# Minibinder substitutions against an RXLR effector WY domain

The target was the RXLR phytopathogen effector protein WY-domain domain-containing protein from a Desulfobacteraceae bacterium.

Target sequence: MDIELYNQIVKGSPHLWWWVRERKNLSTESVVEGVLSNGDMDDVLRLLQILGREKVREVFLKQVSRPRHNYRPQTANFFRKLFAQNV

Starting binder: DDELIDKLFKLAKKLAKEYGLSEGAFIMLAIIGFEVLLAIEEESDEEISEEEMEETLEKFAESIAKMMSQ

Computed backbone of the complex, before any changes:
């Protein structure tokens, strides 16, 4: 995991991964899932700033393509549409 | 509801153009709208009307535009 991702998001929002003993060892994919699933607006914006929109989109789309994923249907639909926007 | 989310993005795009919002401000507005929809669904059985959603999002769009101009 990028040190900036840890310092800017994971360190300040440990409740998103309350079961993890050493949050420094979280994968980028786990951070994306936790933030998009349960993070607040500031966490989502920081995630997008740090990783870039395209990286977050790539990770997200891979996650929701699995038969079982941890996203609520409405959340998955929202981010699928958000990443489809051409701004 | 998929239809409500489509209306949210249509409205957020309309407001972003009206207030000259950046891409980041548009994303912020869309996320705020989604959080409002989720909060209403959790607290009551009532659905937000399209008019209420537009009024709420317009207030946020105006506030964001003022912050960016300062």
């Amino acid at each position: 995991m990028d040190i900036e991702l840890y310092n800017q998001i994971v360190k300040g929002s440990p409740h998103l991964w309350w079961w993890v003993r050493e949050r420094k060892n979280l994968s980028t994919e786990s951070v994306v899932e936790g933030v998009l699933s349960n993070g607040d607006m500031d966490d989502v914006l920081r995630l997008l700033q740090i990783l870039g929109r395209e990286k977050v989109r790539e990770v997200f789309l891979k996650q929701v393509s699995r038969p079982r994923h941890n996203y609520r249907p409405q959340t998955a639909n929202f981010f699928r549409k958000l990443f489809a926007q051409n701004v | 509801d998929d239809e409500l989310i489509d209306k949210l993005f249509k409205l957020a795009k309309k407001l972003a153009k009206e207030y000259g919002l950046s891409e980041g401000a548009f994303i912020m507005l869309a996320i705020i709208g989604f959080e409002v929809l989720l909060a209403i669904e959790e607290e009551s059985d009532e659905e937000i009307s399209e008019e209420e959603m537009e009024e709420t999002l317009e207030k946020f769009a105006e506030s964001i535009a003022k912050m960016m101009s300062q």

All structures and binding outcomes here were computed, and none were measured.

## Step 1: Ile27Leu, Met28Gln, Ala30Gly, Glu41Pro

Our calculations indicated that Ile27Leu, Met28Gln, Ala30Gly and Glu41Pro together disfavored complex formation, so the starting binder remained the running best. On binder helix 2, Ile27 had rested against target Leu48 and Leu82, Met28 against target Met41 and Leu45, and Ala30 against target Phe78, while Glu41 hydrogen-bonded to target Gln74. The variant could not be placed reliably. Glycine and proline may have weakened the helix, and glutamine brought a polar group to a greasy surface.

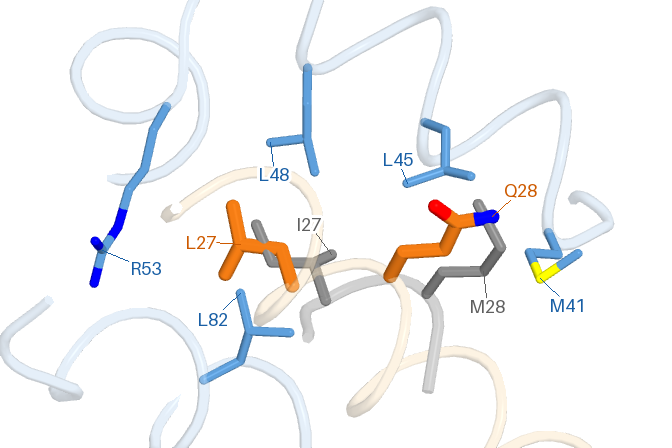
Ile27Leu and Met28Gln with target Met41, Leu45, Leu48, Arg53 and Leu82; old side chains are gray, new ones orange and target residues blue. Only one of the repeated predictions is pictured each time, with dashes for its possible hydrogen bonds; a bond that most other predictions lack is treated as absent in the text.

## Step 2: Ile31Leu

The binder carrying Ile31Leu was predicted to outperform the running best and replaced it. From helix 2, isoleucine had contacted target Met41, Val44 and Phe78. Leucine kept these and also reached target Leu45 and Phe79. It branches farther from the backbone, which probably let it fill this hydrophobic pocket better. The gain came even though binder Ile5 lost contact with target Lys81, and binder Met28 with target Met41.

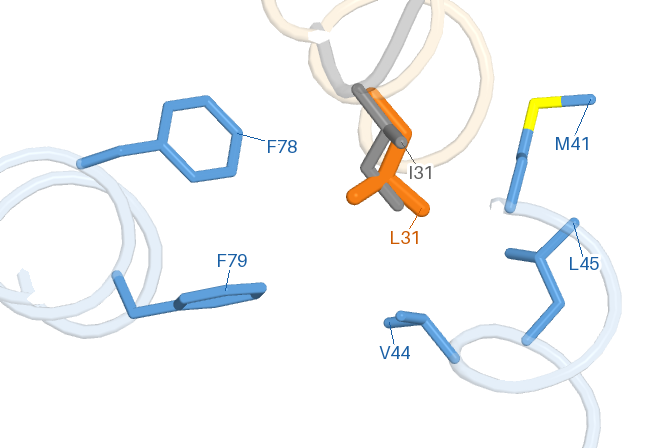
Ile31Leu with target Met41, Val44, Leu45, Phe78 and Phe79.

## Step 3: Ile5Gln, Phe9Gln, Leu31Tyr, Ile32Lys

Ile5Gln, Phe9Gln, Leu31Tyr and Ile32Lys amounted to a probable large impairment and were dropped. On binder helix 1, Ile5 had lain against target Asn77 and Phe78, and Phe9 against target Phe78, Lys81, Leu82 and Gln85. On helix 2, Leu31 had filled the pocket and Ile32 had covered target Met41. No trustworthy complex emerged, plausibly because every substitution added polarity or charge to a largely nonpolar face.

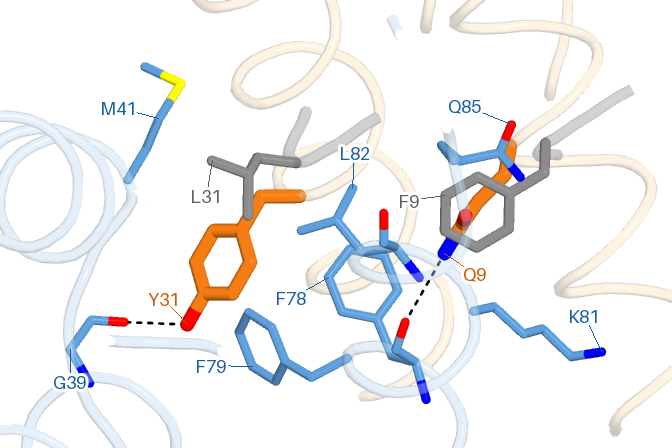
Leu31Tyr and Phe9Gln with target Met41, Phe78, Phe79, Lys81, Leu82 and Gln85.

## Step 4: Phe9Leu, Ala30Phe, Leu31Ala, Glu41Lys

Predicted binding after Phe9Leu, Ala30Phe, Leu31Ala and Glu41Lys was greatly reduced, and the running best stood. Binder Phe9, Ala30 and Leu31 had all met target Phe78, whereas binder Glu41 only grazed target Gln74. The new arrangement was unresolved. Shrinking residues 9 and 31 may have left gaps, and a ring in place of the small Ala30 may have crowded the target's phenylalanine.

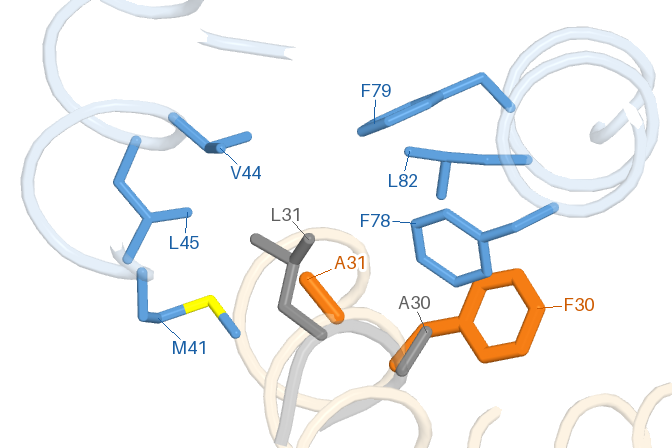
Leu31Ala and Ala30Phe with target Met41, Val44, Leu45, Phe78, Phe79 and Leu82.

## Step 5: Leu31Asp, Ile32Val, Phe34Trp, Glu35Gln

The computed effect of Leu31Asp, Ile32Val, Phe34Trp and Glu35Gln was strongly unfavorable for binding, and none was kept. Beyond the pocket contacts of binder Leu31 and Ile32, Phe34 had leaned on target Thr75 and Phe78, and Glu35 had hydrogen-bonded to the backbone of target Met41. The variant found no dependable position. Burying aspartate among hydrophobic side chains is costly and was a likely contributor, though it was not tested alone.

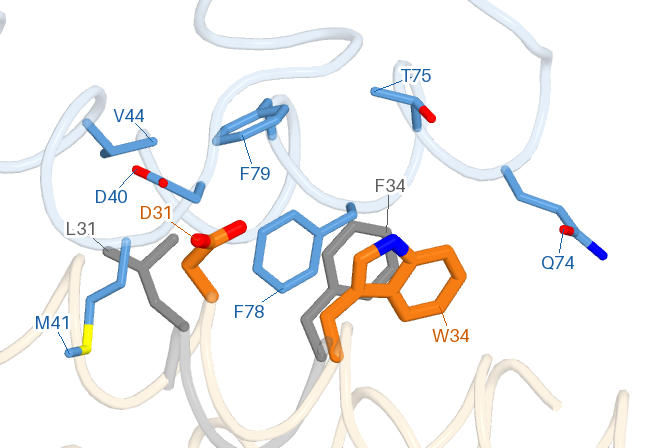
Leu31Asp and Phe34Trp with target Asp40, Met41, Val44, Gln74, Thr75, Phe78 and Phe79.

## Step 6: Asp1Ser, Ile5Leu, Glu41Gln

Calculations indicated that Asp1Ser, Ile5Leu and Glu41Gln favored complex formation, making this the running best. Binder Leu5 kept isoleucine's contacts with target Asn77 and Phe78 and added target Lys81. Binder residue 1 made no lasting contact in either form, and residue 41 still only brushed target Gln74. Binder Met28 regained target Met41, while binder Glu35 lost its backbone hydrogen bond. Leucine's reach and suitability for helices may have helped, but the credit belonged to the set.

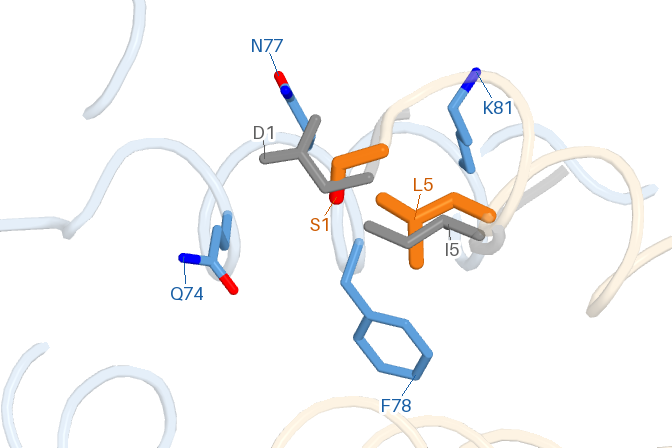
Ile5Leu and Asp1Ser with target Gln74, Asn77, Phe78 and Lys81.

## Step 7: Asp2Asn

With Asp2Asn, the binder roughly matched the running best in predicted binding, and the substitution was not adopted. At the start of helix 1, aspartate's salt bridge to target Lys81 gave way to a hydrogen bond from asparagine to target Asn77. Binder Gln41 also gained a hydrogen bond to target Gln74. The charge seemed dispensable here, perhaps because other polar contacts compensated.

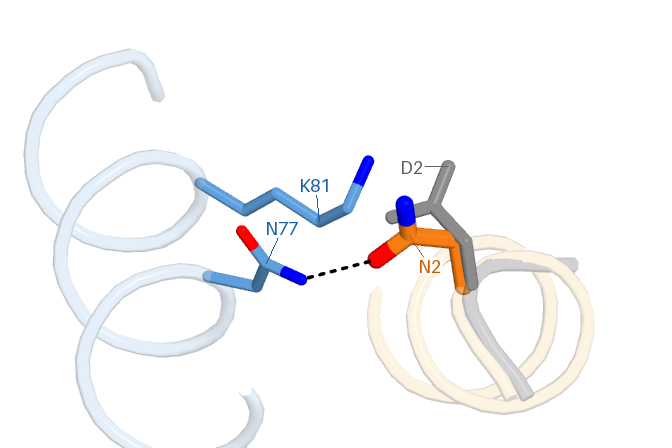
Asp2Asn with target Asn77 and Lys81.

## Step 8: Ala12Val, Glu23Ile, Val36Ile, Leu38Gln

Ala12Val, Glu23Ile, Val36Ile and Leu38Gln were a probable improvement and entered the running best. On binder helix 2, Ile23 gave up glutamate's salt bridge to target Arg53 but stayed against target Val87, a suitable nonpolar partner. Where binder Leu38 had pressed on target Gln74, glutamine only skimmed it and Thr75. Binder residues 12 and 36 had no stable target contact before or after.

Elsewhere, binder Gln41 gained a hydrogen bond to target Gln74, binder Lys13 lost one to target Gln85, and binder Met28 eased off target Met41. These mixed changes did not explain the gain.

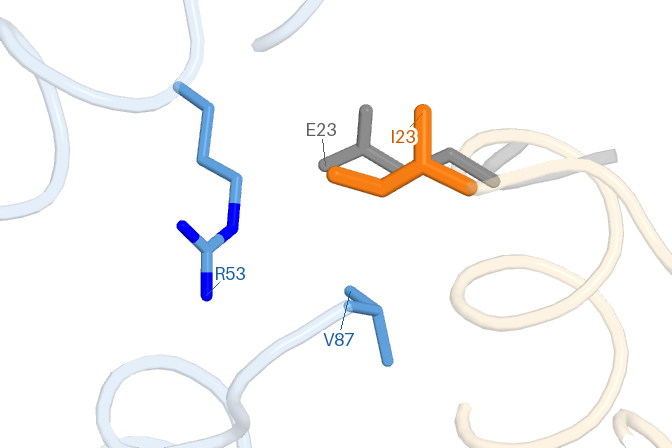
Glu23Ile with target Arg53 and Val87.

## Step 9: Leu5Met, Phe26Leu, Met28Phe, Leu31Ile

After Leu5Met, Phe26Leu, Met28Phe and Leu31Ile, modelled binding fell sharply, and the set was discarded. Binder Phe26 had lain across target Gln85 and Val87, Met28 had lightly touched target Met41 and Leu45, and both leucines had contacted target Phe78. No reliable complex was obtained although every replacement was hydrophobic, suggesting that shape mattered too. Leu31Ile reversed step 2, but isoleucine had allowed a complex in the starting binder, so it probably was not the whole cause.

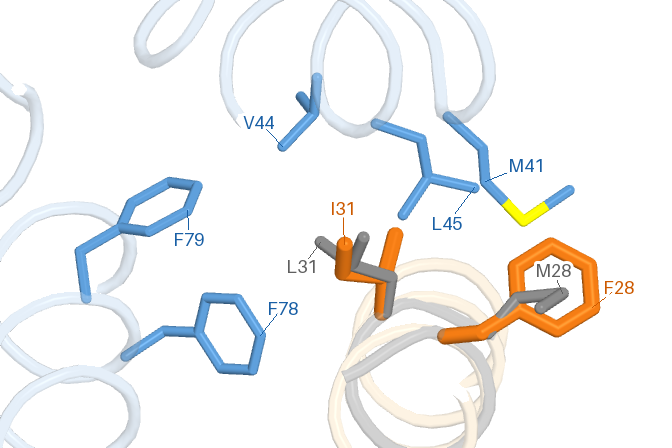
Leu31Ile and Met28Phe with target Met41, Val44, Leu45, Phe78 and Phe79.

## Step 10: Phe26Met, Leu31Met, Phe34His, Glu35His

Phe26Met, Leu31Met, Phe34His and Glu35His had an unfavorable predicted effect and were not retained. Binder Met26 let go of target Gln85 and Val87, and Met31 missed target Leu45 and Phe79. Binder His34 kept target Phe78 but lost Gln74 and Thr75, while His35 lost glutamate's faint touch on target Met41.

Binder Ile23 also left target Val87, and binder Gln41 lost its hydrogen bond. Thinner packing along helix 2 apparently outweighed a restored hydrogen bond from binder Lys13 to target Gln85 and a new contact between binder Ile27 and target Leu45.

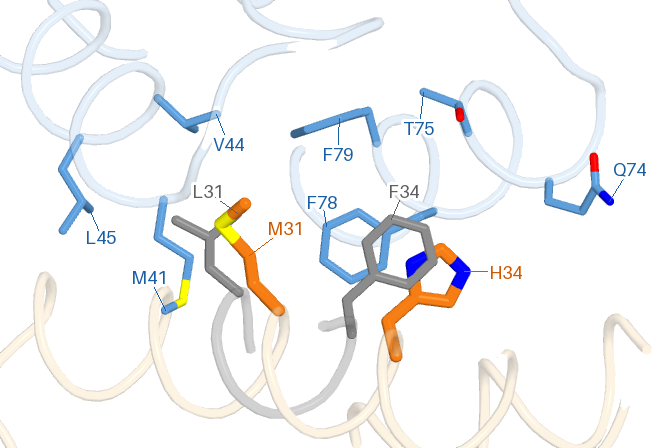
Leu31Met and Phe34His with target Met41, Val44, Leu45, Gln74, Thr75, Phe78 and Phe79.

## Step 11: Leu5Ile, Phe26Leu, Ala30Val, Glu35Asp

Our calculations indicated that Leu5Ile, Phe26Leu, Ala30Val and Glu35Asp strongly disfavored complex formation, leaving the running best unchanged. Binder Leu5 and Ala30 had bordered target Phe78, Phe26 had covered target Gln85 and Val87, and Glu35 had hardly reached target Met41. The variant's placement was uncertain. Valine may have been too bulky at position 30, and as in steps 9 and 10, losing the Phe26 ring may have contributed.

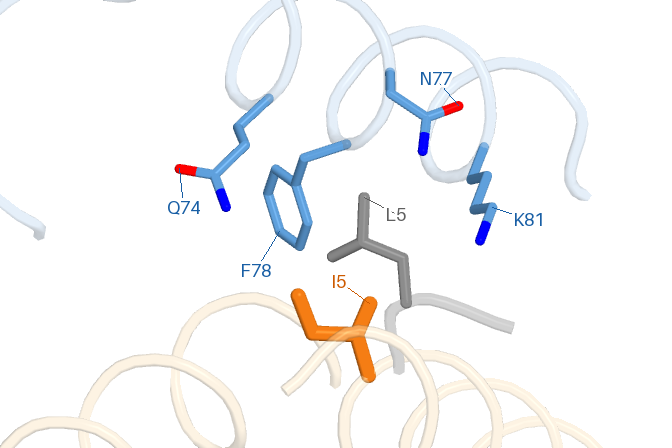
Leu5Ile with target Gln74, Asn77, Phe78 and Lys81.

## Step 12: Phe34Tyr

The binder carrying Phe34Tyr was predicted to underperform the running best and was set aside. Phenylalanine had contacted target Gln74, Thr75 and Phe78, but tyrosine kept only Phe78, as histidine had. Binder Ile27 gained contact with target Leu48, which was not enough to compensate. The only chemical difference was a hydroxyl, so the site appeared to prefer a wholly nonpolar ring of phenylalanine's size.

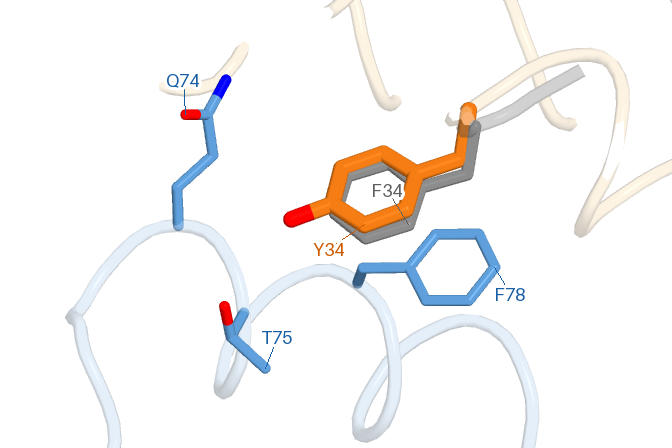
Phe34Tyr with target Gln74, Thr75 and Phe78.

## Step 13: Glu35Asp

Glu35Asp was a probable wash, so glutamate stayed. Both acids made only marginal contact with target Met41 from binder helix 2, which likely explained why shortening the side chain mattered little. It also suggested that the loss in step 11 came mainly from the other substitutions.

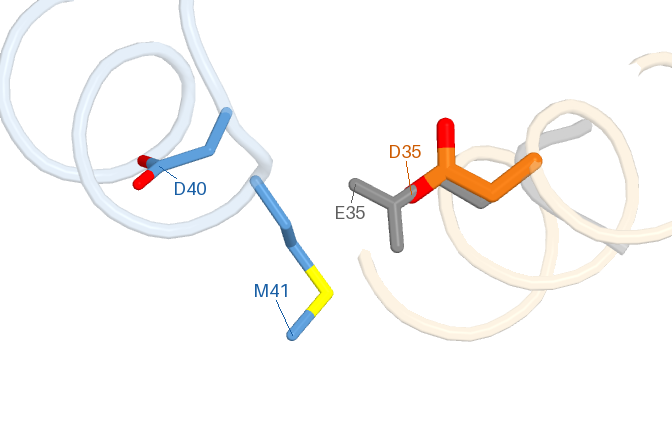
Glu35Asp with target Asp40 and Met41.

## Step 14: Leu4Ile, Lys13Arg, Ile23Val, Ile48Pro

Predicted binding after Leu4Ile, Lys13Arg, Ile23Val and Ile48Pro was improved, and all were carried forward. On binder helix 1, Arg13 hydrogen-bonded to target Gln85, which lysine had only grazed, and Ile4 newly brushed target Gln74. Binder Val23 preserved the contact with target Val87, while residue 48, in a binder loop, made no persistent contact either way.

Binder Ile27 gained target Leu48, and binder Gln41 lost its hydrogen bond to target Gln74. Arginine's reach and hydrogen-bond donors may have helped, though no substitution was isolated.

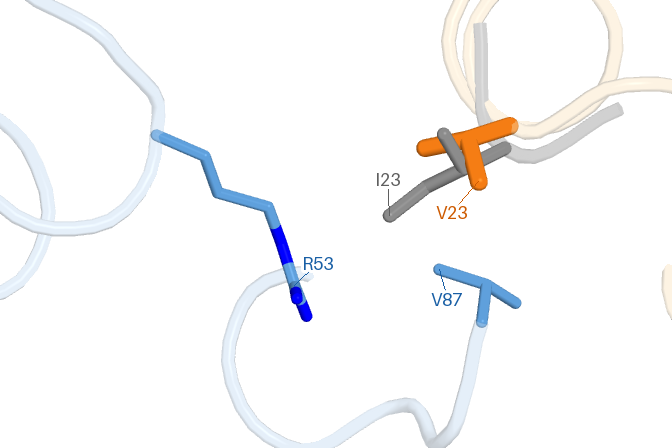
Ile23Val with target Arg53 and Val87.

## Step 15: Ile4His, Leu8Ala, Phe9Met, Phe34Asn

The modelled effect of Ile4His, Leu8Ala, Phe9Met and Phe34Asn was highly unfavorable, and the running best was kept. Binder Leu8, Phe9 and Phe34 had all pressed against target Phe78, with Ile4 at the margin near target Gln74. No convincing complex remained, probably because much of the hydrophobic enclosure around that target ring was removed at once.

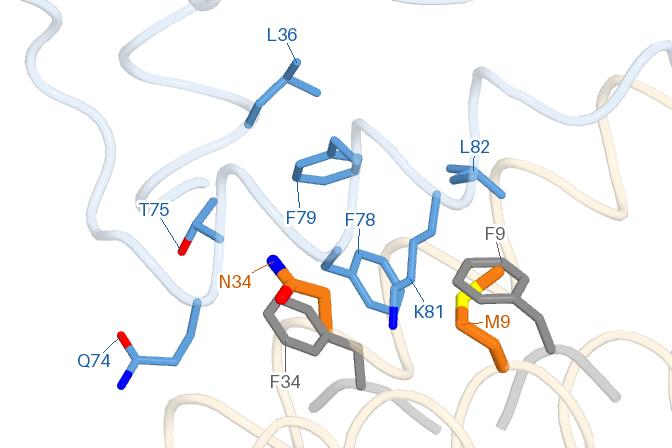
Phe9Met and Phe34Asn with target Gln74, Thr75, Phe78, Phe79, Lys81 and Leu82.

## Step 16: Phe9Ala, Ile27His, Leu31Asn, Phe34Trp

Calculations showed Phe9Ala, Ile27His, Leu31Asn and Phe34Trp to strongly disfavor complex formation, and they were rejected. The original binder residues had together covered the target's hydrophobic patch, from Met41 and Leu48 to Phe78 and Leu82. The variant could not be positioned with confidence. Alanine probably left a cavity, histidine and asparagine introduced polarity, and tryptophan may have been too large.

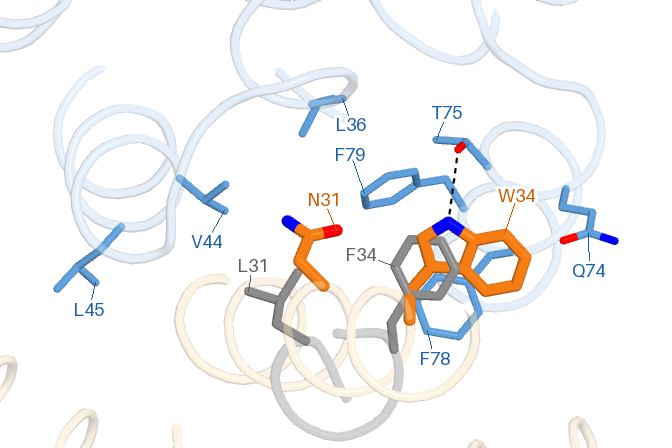
Leu31Asn and Phe34Trp with target Val44, Leu45, Gln74, Thr75, Phe78 and Phe79.

## Step 17: Val23Glu, Leu37Ile, Met68Gln

With Val23Glu, Leu37Ile and Met68Gln, the binder about equalled the running best in predicted binding and did not replace it. Binder Glu23 restored the salt bridge to target Arg53 and kept the contact with target Val87. Binder Ile37 newly skimmed target Gln74, binder Met28 settled against target Leu45, and residue 68 on binder helix 3 remained outside the interface. The salt bridge brought no evident net gain, perhaps because exposed ion pairs compete with water.

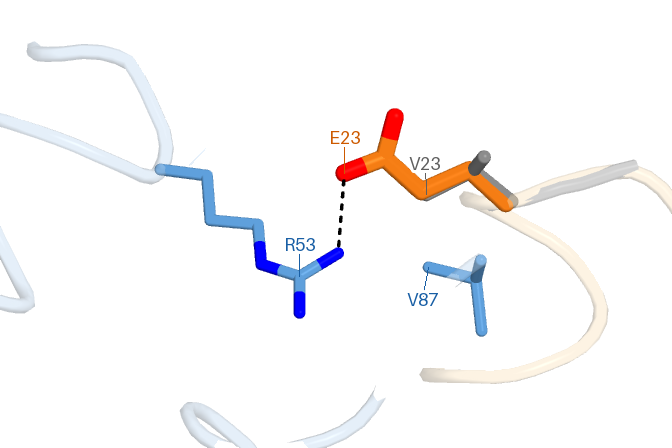
Val23Glu with target Arg53 and Val87.

## The resulting design

The overall best came from step 14 and combined the substitutions of steps 2, 6, 8 and 14. It was predicted to bind far better than the starting binder, with a confidently modelled interface.

Final binder: SDEILDKLFKLVRKLAKEYGLSVGAFIMLALIGFEILQAIQEESDEEPSEEEMEETLEKFAESIAKMMSQ

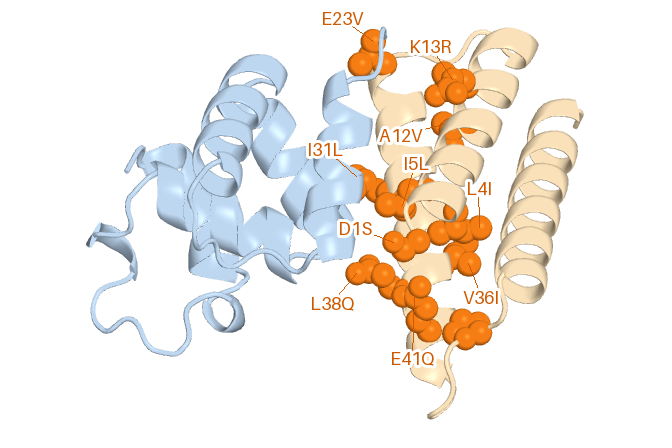
The whole final complex, with the target pale blue, the binder pale orange and side chains that differ from the start as orange spheres.

## What the predictions favored for this target

The predictions favored a close hydrophobic fit around target Phe78, supplied by binder Leu5, Leu8, Phe9, Ala30, Leu31 and Phe34. Single substitutions gave the firmest lessons: leucine over isoleucine at position 31, reaching target Leu45 and Phe79, and phenylalanine over tyrosine at position 34. Grouped substitutions more tentatively supported phenylalanine at 9 and 26, a small alanine at 30, and aliphatic side chains at 27 and 32, facing target Leu48, Leu82 and Met41.

The rim appeared more tolerant. Binder Asp2 and Asp6 met target Asn77 or Lys81, and Arg13 hydrogen-bonded to target Gln85. Position 2 also accepted asparagine, position 35 either acid, and position 23 aliphatic or acidic side chains beside target Val87.

The predictions argued against sets that put polar or charged groups into the hydrophobic patch, shrank its large side chains, enlarged Ala30, or placed glycine and proline in binder helix 2.